# Reading an antibody interface with arsenate reductase

The starting design is an antibody Fv that sits on a largely acidic surface of helices and loops on its target, arsenate reductase.

Target sequence: MSEITIWHNPRCAKSRQTLELLRARGIEPKIVEYLKARPSVEQLRDAAKKLSARPADMMRKKEPAWRERDLNNAESDDDLFEAMFHEPVLIERPIVFRGDTAVIGRPPEAVLAII

Starting design: VH: EVQLVESGGGLVQPGGSLRLSCAASGFTISKYNMNWVRQAPGKGLEWVGEIVNKRNLGTTHYAESVKGRFTISRDDSKNSLYLQMNSLKTEDTAVYYCAREAQERRSRFHYYTYIDPWGQGTTVTVSS VL: DIVMTQTPLSLSVTPGQPASISCKSSQSLLISPGHSALNWVLQKPGQSPQRLIYEASNRFSGVPDRFSGSGSGTDFTLKISRVEAEDVGVYYCMQLYQAITFGQGTKLEIK

The two are predicted to dock like this:
């Protein structure tokens, strides 16, 4: 049975609610505070693959870094992965991983699809 | 024009505590990741820890050798970085540098990371 | 942690002769194609470290053009085409891909 991992921000209500939902189902996930342990570029690519998403779909477009780095005009996926690597605040949270799949816990109940 | 100045080094016994300060001028310290790096006598450079810029929530990260004993903090009003060192060991004897981790744009979407400035260092000696 | 391995650990060079320093990382330092998070720094005797090279091959302003860096991913080289007396010191490679780690240092001396 694949271990469940959560990319967690304890200051985010939806991230906390998602973790609480997993625990209510008897799951103790591996908690990765991605703002403390910055994901590598390879980990970011892997996350997008497991989400079946483009990198822009796992990013917080309202953050000042999005506008300051001109990311609406990004020319490749690599531009966006590099931006998340340098500015982890751009990463949407929480992201919950199980095996080859992942889901963004927005709403928190979305994680039920993979547990 | 940008400058870092460390202070607070000295002689301390094993098990003691010491607090290092790093004053920044010419730039706003909270906009950058800041690092502590040490160098034991006759040895190479060893990373001690970092505090991340305020935009990325000012989180801290430490080398395993100091985790639980050292605490990095920042005072934005004084534009200063601190290293609180507790439970000191003789192995902690070193010159301690603070250093700024900066990014600059190399092209429209590419940024590179570098370390500049370094402070002049402050010496900590842990000896009986 | 990313382990950085430098060779050699010391060099003794006649003035005017070339020097070459190798640095290998235990993991790839590529952020994107052509962009490795590898810096070189020099610590001159009695001084704090100073910057030389960013992204493996790019000199900082004020660094003499006799310094050149090369490599990508895991294998990197710093070359000095003609060593001068002012080049004495310890050279470190340093990765900035994650929590900073340094090579052991290469001490350059003039003989």

Binder residues carry HC (heavy chain) or LC (light chain), and unprefixed residues belong to the target. Numbering is sequential along each chain.

CDR-H2 reaches from Leu35 and Lys36 to Glu68 and Glu87. CDR-H3 lies along the stretch from Arg69 to His86, while the light chain meets Glu82, Phe85 and the region around Ser40. Nothing here is measured: all structures and effects on binding are a model's predictions. Each mutant is built on the best design so far, the incumbent, and compared with it.

## 1. HC T59Y

Problem: HC Thr59, in CDR-H2, hydrogen-bonds to the Leu35 backbone and touches Lys36. Can T59Y be regarded as beneficial for predicted engagement?

Solution: Yes, it is beneficial, and this mutant becomes the incumbent. Tyrosine gives up the hydrogen bond but rests against both Leu35 and Lys36. Its broad ring probably suits their aliphatic surfaces.

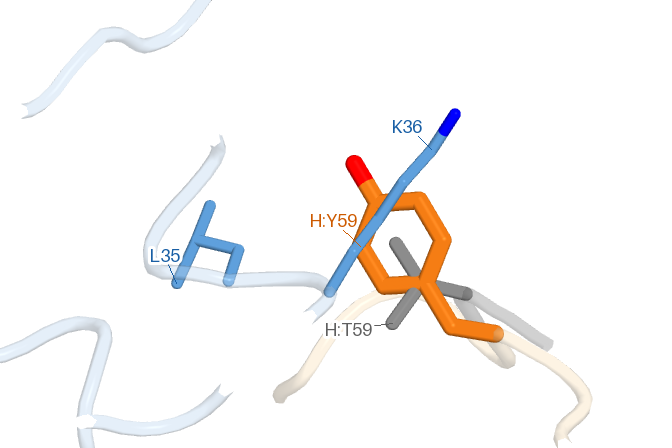
HC T59Y beside Leu35 and Lys36, with the old side chain gray, the new one orange and target residues blue. Here and below, any dashes link polar atoms that lie close in one sampled model; only those that persist from model to model count as bonds in the text.

## 2. HC Y59E and HC F109S

Problem: HC Tyr59 covers Leu35 and Lys36, while HC Phe109, in CDR-H3, lies across Asp70, Asn73, Ala74, Glu75 and Asp79. Is this mutant predicted to bind less or more avidly?

Solution: Far less avidly. Glutamate gains a salt bridge to Arg11 but leaves Leu35, and serine keeps only Ala74 and Asp79. The lost aromatic packing likely outweighs the new ion pair.

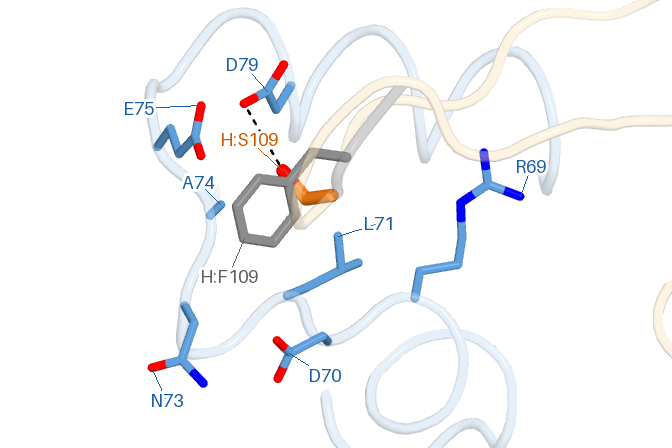
HC F109S near Asp70, Ala74 and Asp79.

## 3. LC I31W

Problem: LC Ile31, in CDR-L1, nestles against Glu82 and Phe85. Is I31W a predicted upgrade for binding?

Solution: No, it is a large downgrade. Tryptophan touches Val41, Phe85 and His86 but leaves Glu82, which also loses its hydrogen bond with LC Ser32. The bulky ring may displace the loop.

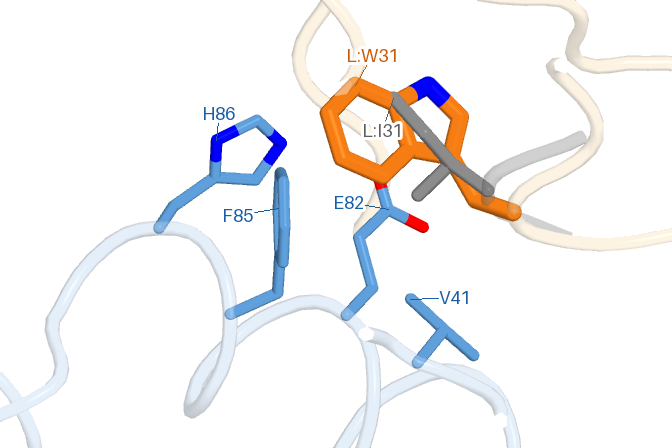
LC I31W among Val41, Glu82, Phe85 and His86.

## 4. HC Y59R

Problem: HC Tyr59 rests on Leu35 and Lys36. Which way does computed affinity move with Y59R?

Solution: Sharply downward. Arginine touches the same residues, so those contacts do not explain the drop. It may be a poor substitute for a ring, especially beside positively charged Lys36.

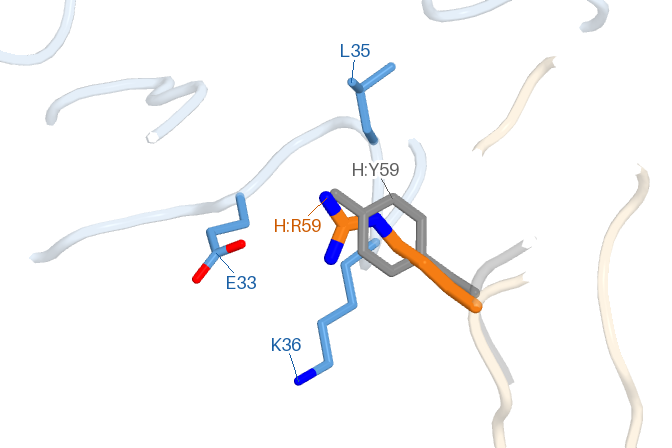
HC Y59R beside Glu33, Leu35 and Lys36.

## 5. HC F109E and LC I31H

Problem: HC Phe109 covers the loop around Ala74, and LC Ile31 meets Glu82 and Phe85. Do these edits favour or disfavour modelled complex formation?

Solution: They strongly disfavour it. The pose is too uncertain for contacts to be read. Repulsion between glutamate and the acidic loop is one possible cause.

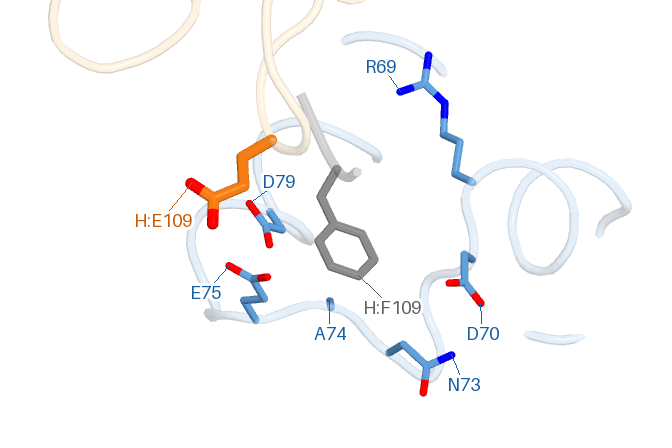
HC F109E near Asp70, Glu75 and Asp79.

## 6. HC Y59E and HC Q103S

Problem: HC Tyr59 contacts Leu35 and Lys36, and HC Gln103, in CDR-H3, hydrogen-bonds to Arg69 and His86. Can these edits be expected to benefit engagement?

Solution: No, they are detrimental. Glutamate retains only Lys36, and serine, probably too short, finds no stable partner. Either loss could be responsible.

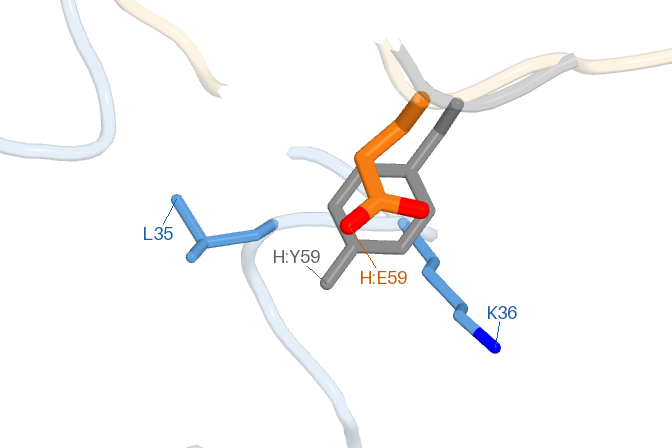
HC Y59E beside Leu35 and Lys36.

## 7. HC Q103S and LC Y97F

Problem: HC Gln103 bonds to Arg69 and His86. LC Tyr97, in CDR-L3, touches Ser40 and Phe85 and hydrogen-bonds to Arg38 and the Val41 backbone. Should this mutant bind less or more avidly in the model?

Solution: Much less avidly. Serine disengages, and phenylalanine lies against Ser40 and Val41 without hydrogen bonds. Losing polar anchors on both chains is the likely cost.

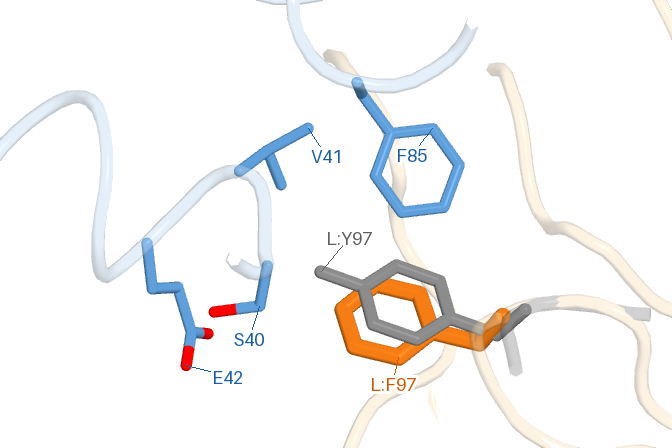
LC Y97F among Ser40, Val41, Glu42 and Phe85.

## 8. HC N56Q and HC G58D

Problem: In CDR-H2, HC Asn56 hydrogen-bonds to Glu87 and the Val89 backbone and touches Pro88 and Val89. HC Gly58 has no lasting contact. Is this pair a predicted upgrade for binding?

Solution: Yes, it is an upgrade, and both edits join the incumbent. Glutamine keeps those contacts and adds packing against Glu87, perhaps through its extra methylene. Aspartate gains no steady partner.

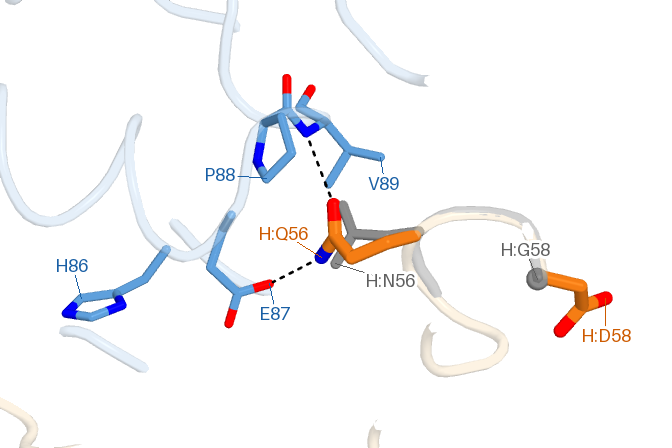
HC N56Q and HC G58D near Glu87, Pro88 and Val89.

## 9. HC Q56I and HC F109W

Problem: HC Gln56 engages Glu87 through Val89, and HC Phe109 covers the Ala74 loop. Where does predicted affinity move with these edits?

Solution: Steeply downward. Isoleucine touches Leu35 and Pro88 but cannot replace the amide's hydrogen bonds. Tryptophan stays on the loop and bonds to the Asp70 backbone, while HC Arg108 loses a salt bridge to Glu75. Both sites may contribute.

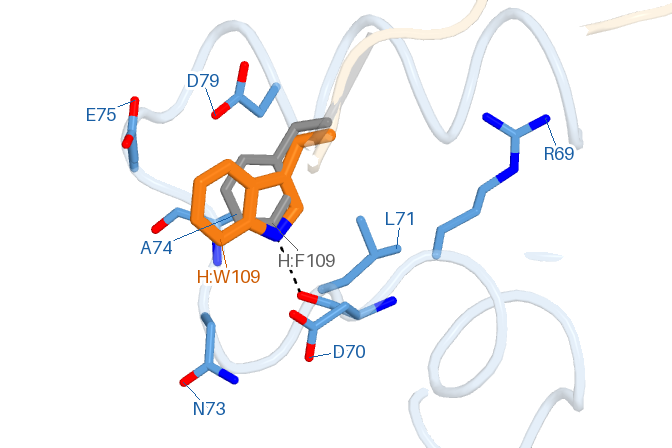
HC F109W near Asp70, Asn73, Ala74 and Glu75.

## 10. HC Q56N and HC F109L

Problem: HC Gln56 lies along Glu87 through Val89, and HC Phe109 spans Asp70 to Asp79. Is computed complex formation favoured or disfavoured by these smaller replacements?

Solution: Disfavoured. Asparagine keeps its hydrogen bonds but packs less extensively, and leucine misses Asn73 and Glu75. Reduced coverage at either site could explain this.

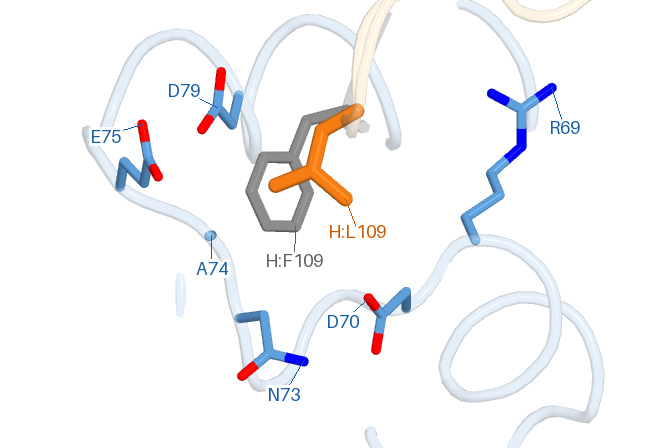
HC F109L near Asp70, Ala74 and Asp79.

## 11. HC R55D

Problem: HC Arg55, in CDR-H2, touches Ala65 and forms salt bridges with Glu68 and Glu87. Can R55D be regarded as beneficial for modelled engagement?

Solution: No, it is detrimental. Aspartate merely grazes Val89, and neighbouring HC Gln56 loses much of its hold. Charge reversal probably turns attraction into repulsion.

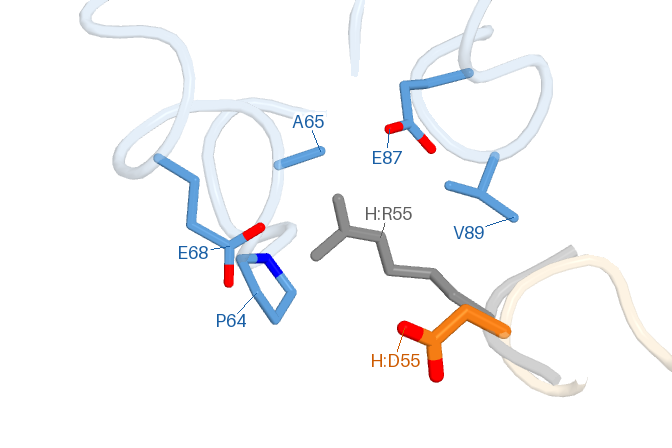
HC R55D near Ala65, Glu68, Glu87 and Val89.

## 12. LC P33R and LC Q98W

Problem: LC Pro33, in CDR-L1, brushes Asp78, and LC Gln98, in CDR-L3, just reaches Arg38. Is this mutant expected to bind less or more avidly?

Solution: About equally avidly, so the incumbent stays. Arginine makes no lasting contact, and tryptophan leans on Ser40. Both positions appear peripheral.

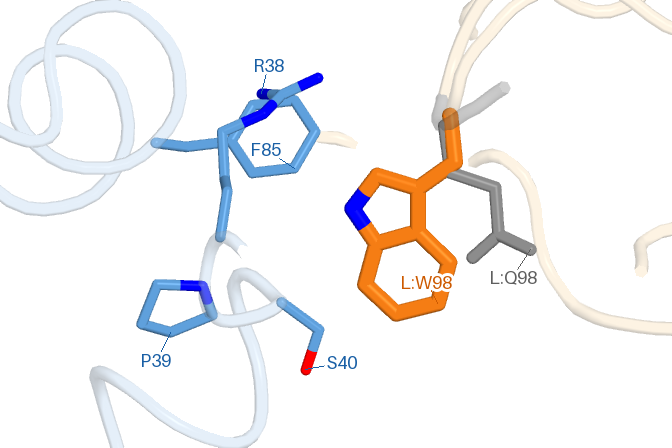
LC Q98W near Arg38, Pro39 and Ser40.

## 13. HC Q56N and HC Y59T

Problem: HC Gln56 engages Glu87 through Val89, and HC Tyr59 covers Leu35 and Lys36. Is restoring their starting residues a predicted upgrade for binding?

Solution: No, it is a large downgrade. Asparagine loses packing against Glu87, while threonine keeps both neighbours and regains its bond to the Leu35 backbone. Such modest changes explain little, though the smaller side chains may bury less surface.

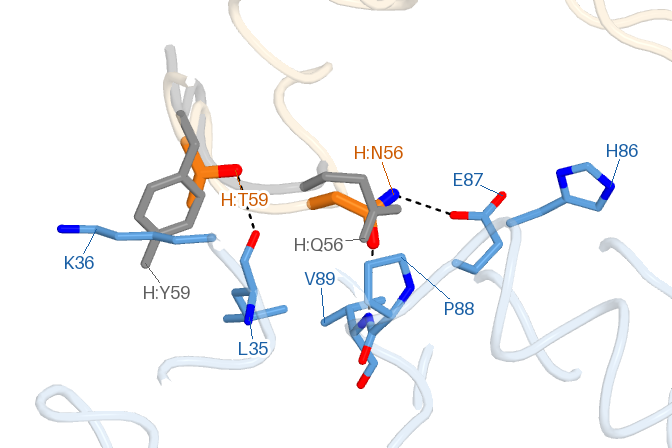
HC Q56N and HC Y59T with Leu35, Lys36, Glu87 and Val89.

## 14. HC R108T and HC F109P

Problem: In CDR-H3, HC Arg108 forms salt bridges with Asp70 and Glu75, and HC Phe109 covers the same loop. Which way does modelled affinity move with these edits?

Solution: Downward. Threonine only touches Asp70, and proline meets Leu71, Ala74 and Asp79. HC Tyr111 trades its bond with Glu82 for one to the Glu68 backbone. Lost charge pairing and a reshaped loop are plausible causes.

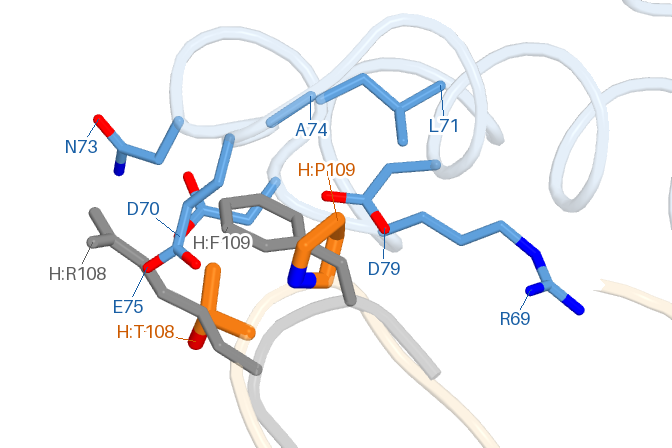
HC R108T and HC F109P near Asp70, Leu71, Glu75 and Asp79.

## 15. HC Q56N

Problem: HC Gln56 hydrogen-bonds and packs along Glu87 through Val89. Is predicted complex formation favoured or disfavoured by Q56N alone?

Solution: Disfavoured. Asparagine preserves the hydrogen bonds but loses packing against Glu87. Because HC Asp58 remains, this isolates a benefit from glutamine, probably its longer reach.

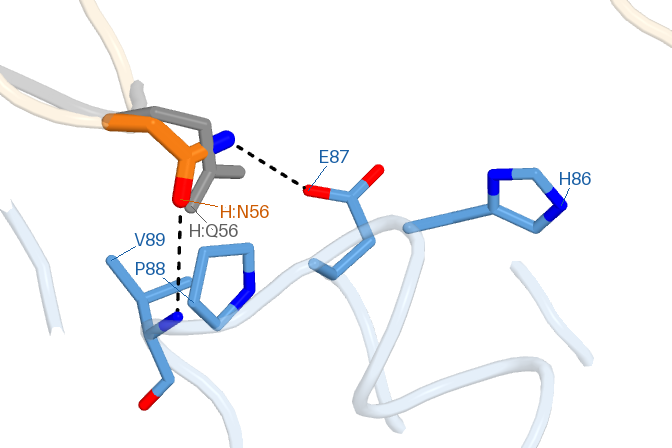
HC Q56N beside Glu87, Pro88 and Val89.

## 16. HC R55D and LC P33K

Problem: HC Arg55 pairs with Glu68 and Glu87, and LC Pro33 skims Asp78. Can these edits be considered beneficial for computed engagement?

Solution: No, they are detrimental. Aspartate only brushes Val89, and lysine finds no stable partner. The resemblance to HC R55D alone points to the lost salt bridges.

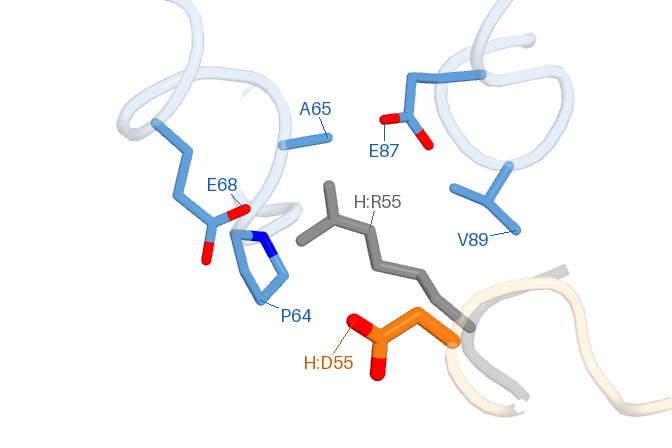
HC R55D near Glu68, Glu87 and Val89.

## 17. HC V52L and HC R106S

Problem: Neither HC Val52, in CDR-H2, nor HC Arg106, in CDR-H3, contacts the target steadily. Is this mutant predicted to bind less or more avidly?

Solution: More avidly, and both edits are kept. Leucine and framework HC His61 now meet Lys36, while serine has no steady contact. HC Tyr59 gains a hydrogen bond to Glu33, and HC Gln56 exchanges Glu87 for the Leu35 backbone. Leucine may resettle CDR-H2, but neither edit is tested alone.

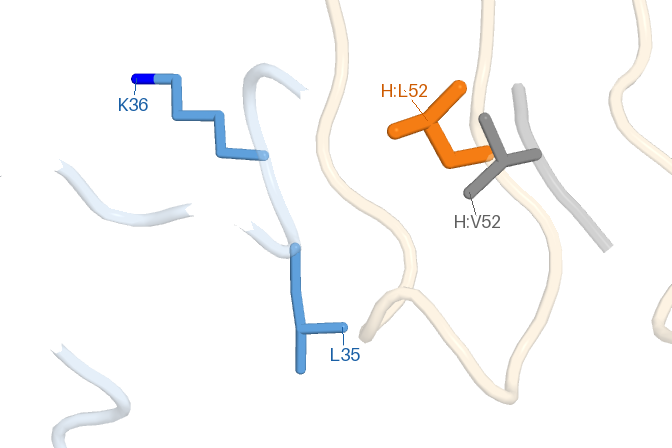
HC V52L beside Leu35 and Lys36.

## The final design

The overall best carries HC V52L, N56Q, G58D, T59Y and R106S. Its interface is confidently modelled, and its predicted binding is far better than that of the starting design.

Final design: VH: EVQLVESGGGLVQPGGSLRLSCAASGFTISKYNMNWVRQAPGKGLEWVGEILNKRQLDYTHYAESVKGRFTISRDDSKNSLYLQMNSLKTEDTAVYYCAREAQERSSRFHYYTYIDPWGQGTTVTVSS VL: DIVMTQTPLSLSVTPGQPASISCKSSQSLLISPGHSALNWVLQKPGQSPQRLIYEASNRFSGVPDRFSGSGSGTDFTLKISRVEAEDVGVYYCMQLYQAITFGQGTKLEIK

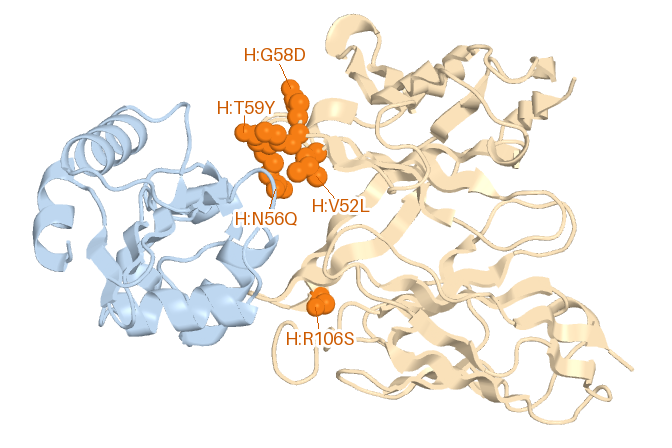
The whole final complex, with the target pale blue, the binder pale orange and changed side chains as orange spheres.

## What this target wants

The predictions favour broad packing over Leu35 and Lys36, with tyrosine at HC 59 and possibly leucine at HC 52. They prefer glutamine's longer amide at HC 56, arginine at HC 55 facing Glu68 and Glu87, and compact isoleucine at LC 31 against Glu82 and Phe85.

Less certainly, because the evidence comes from paired edits, they favour keeping HC Phe109 as a flat cover for the Ala74 loop, HC Arg108 as a positive partner for Asp70, and HC Gln103 and LC Tyr97 for hydrogen bonding. HC Leu57, HC His110, HC Tyr111 and LC Ser32 also line the interface but are untested.

The predictions argue against acidic side chains facing the target's carboxylates, arginine at HC 59, tryptophan's bulk at LC 31, and trimming side chains that already reach their partners.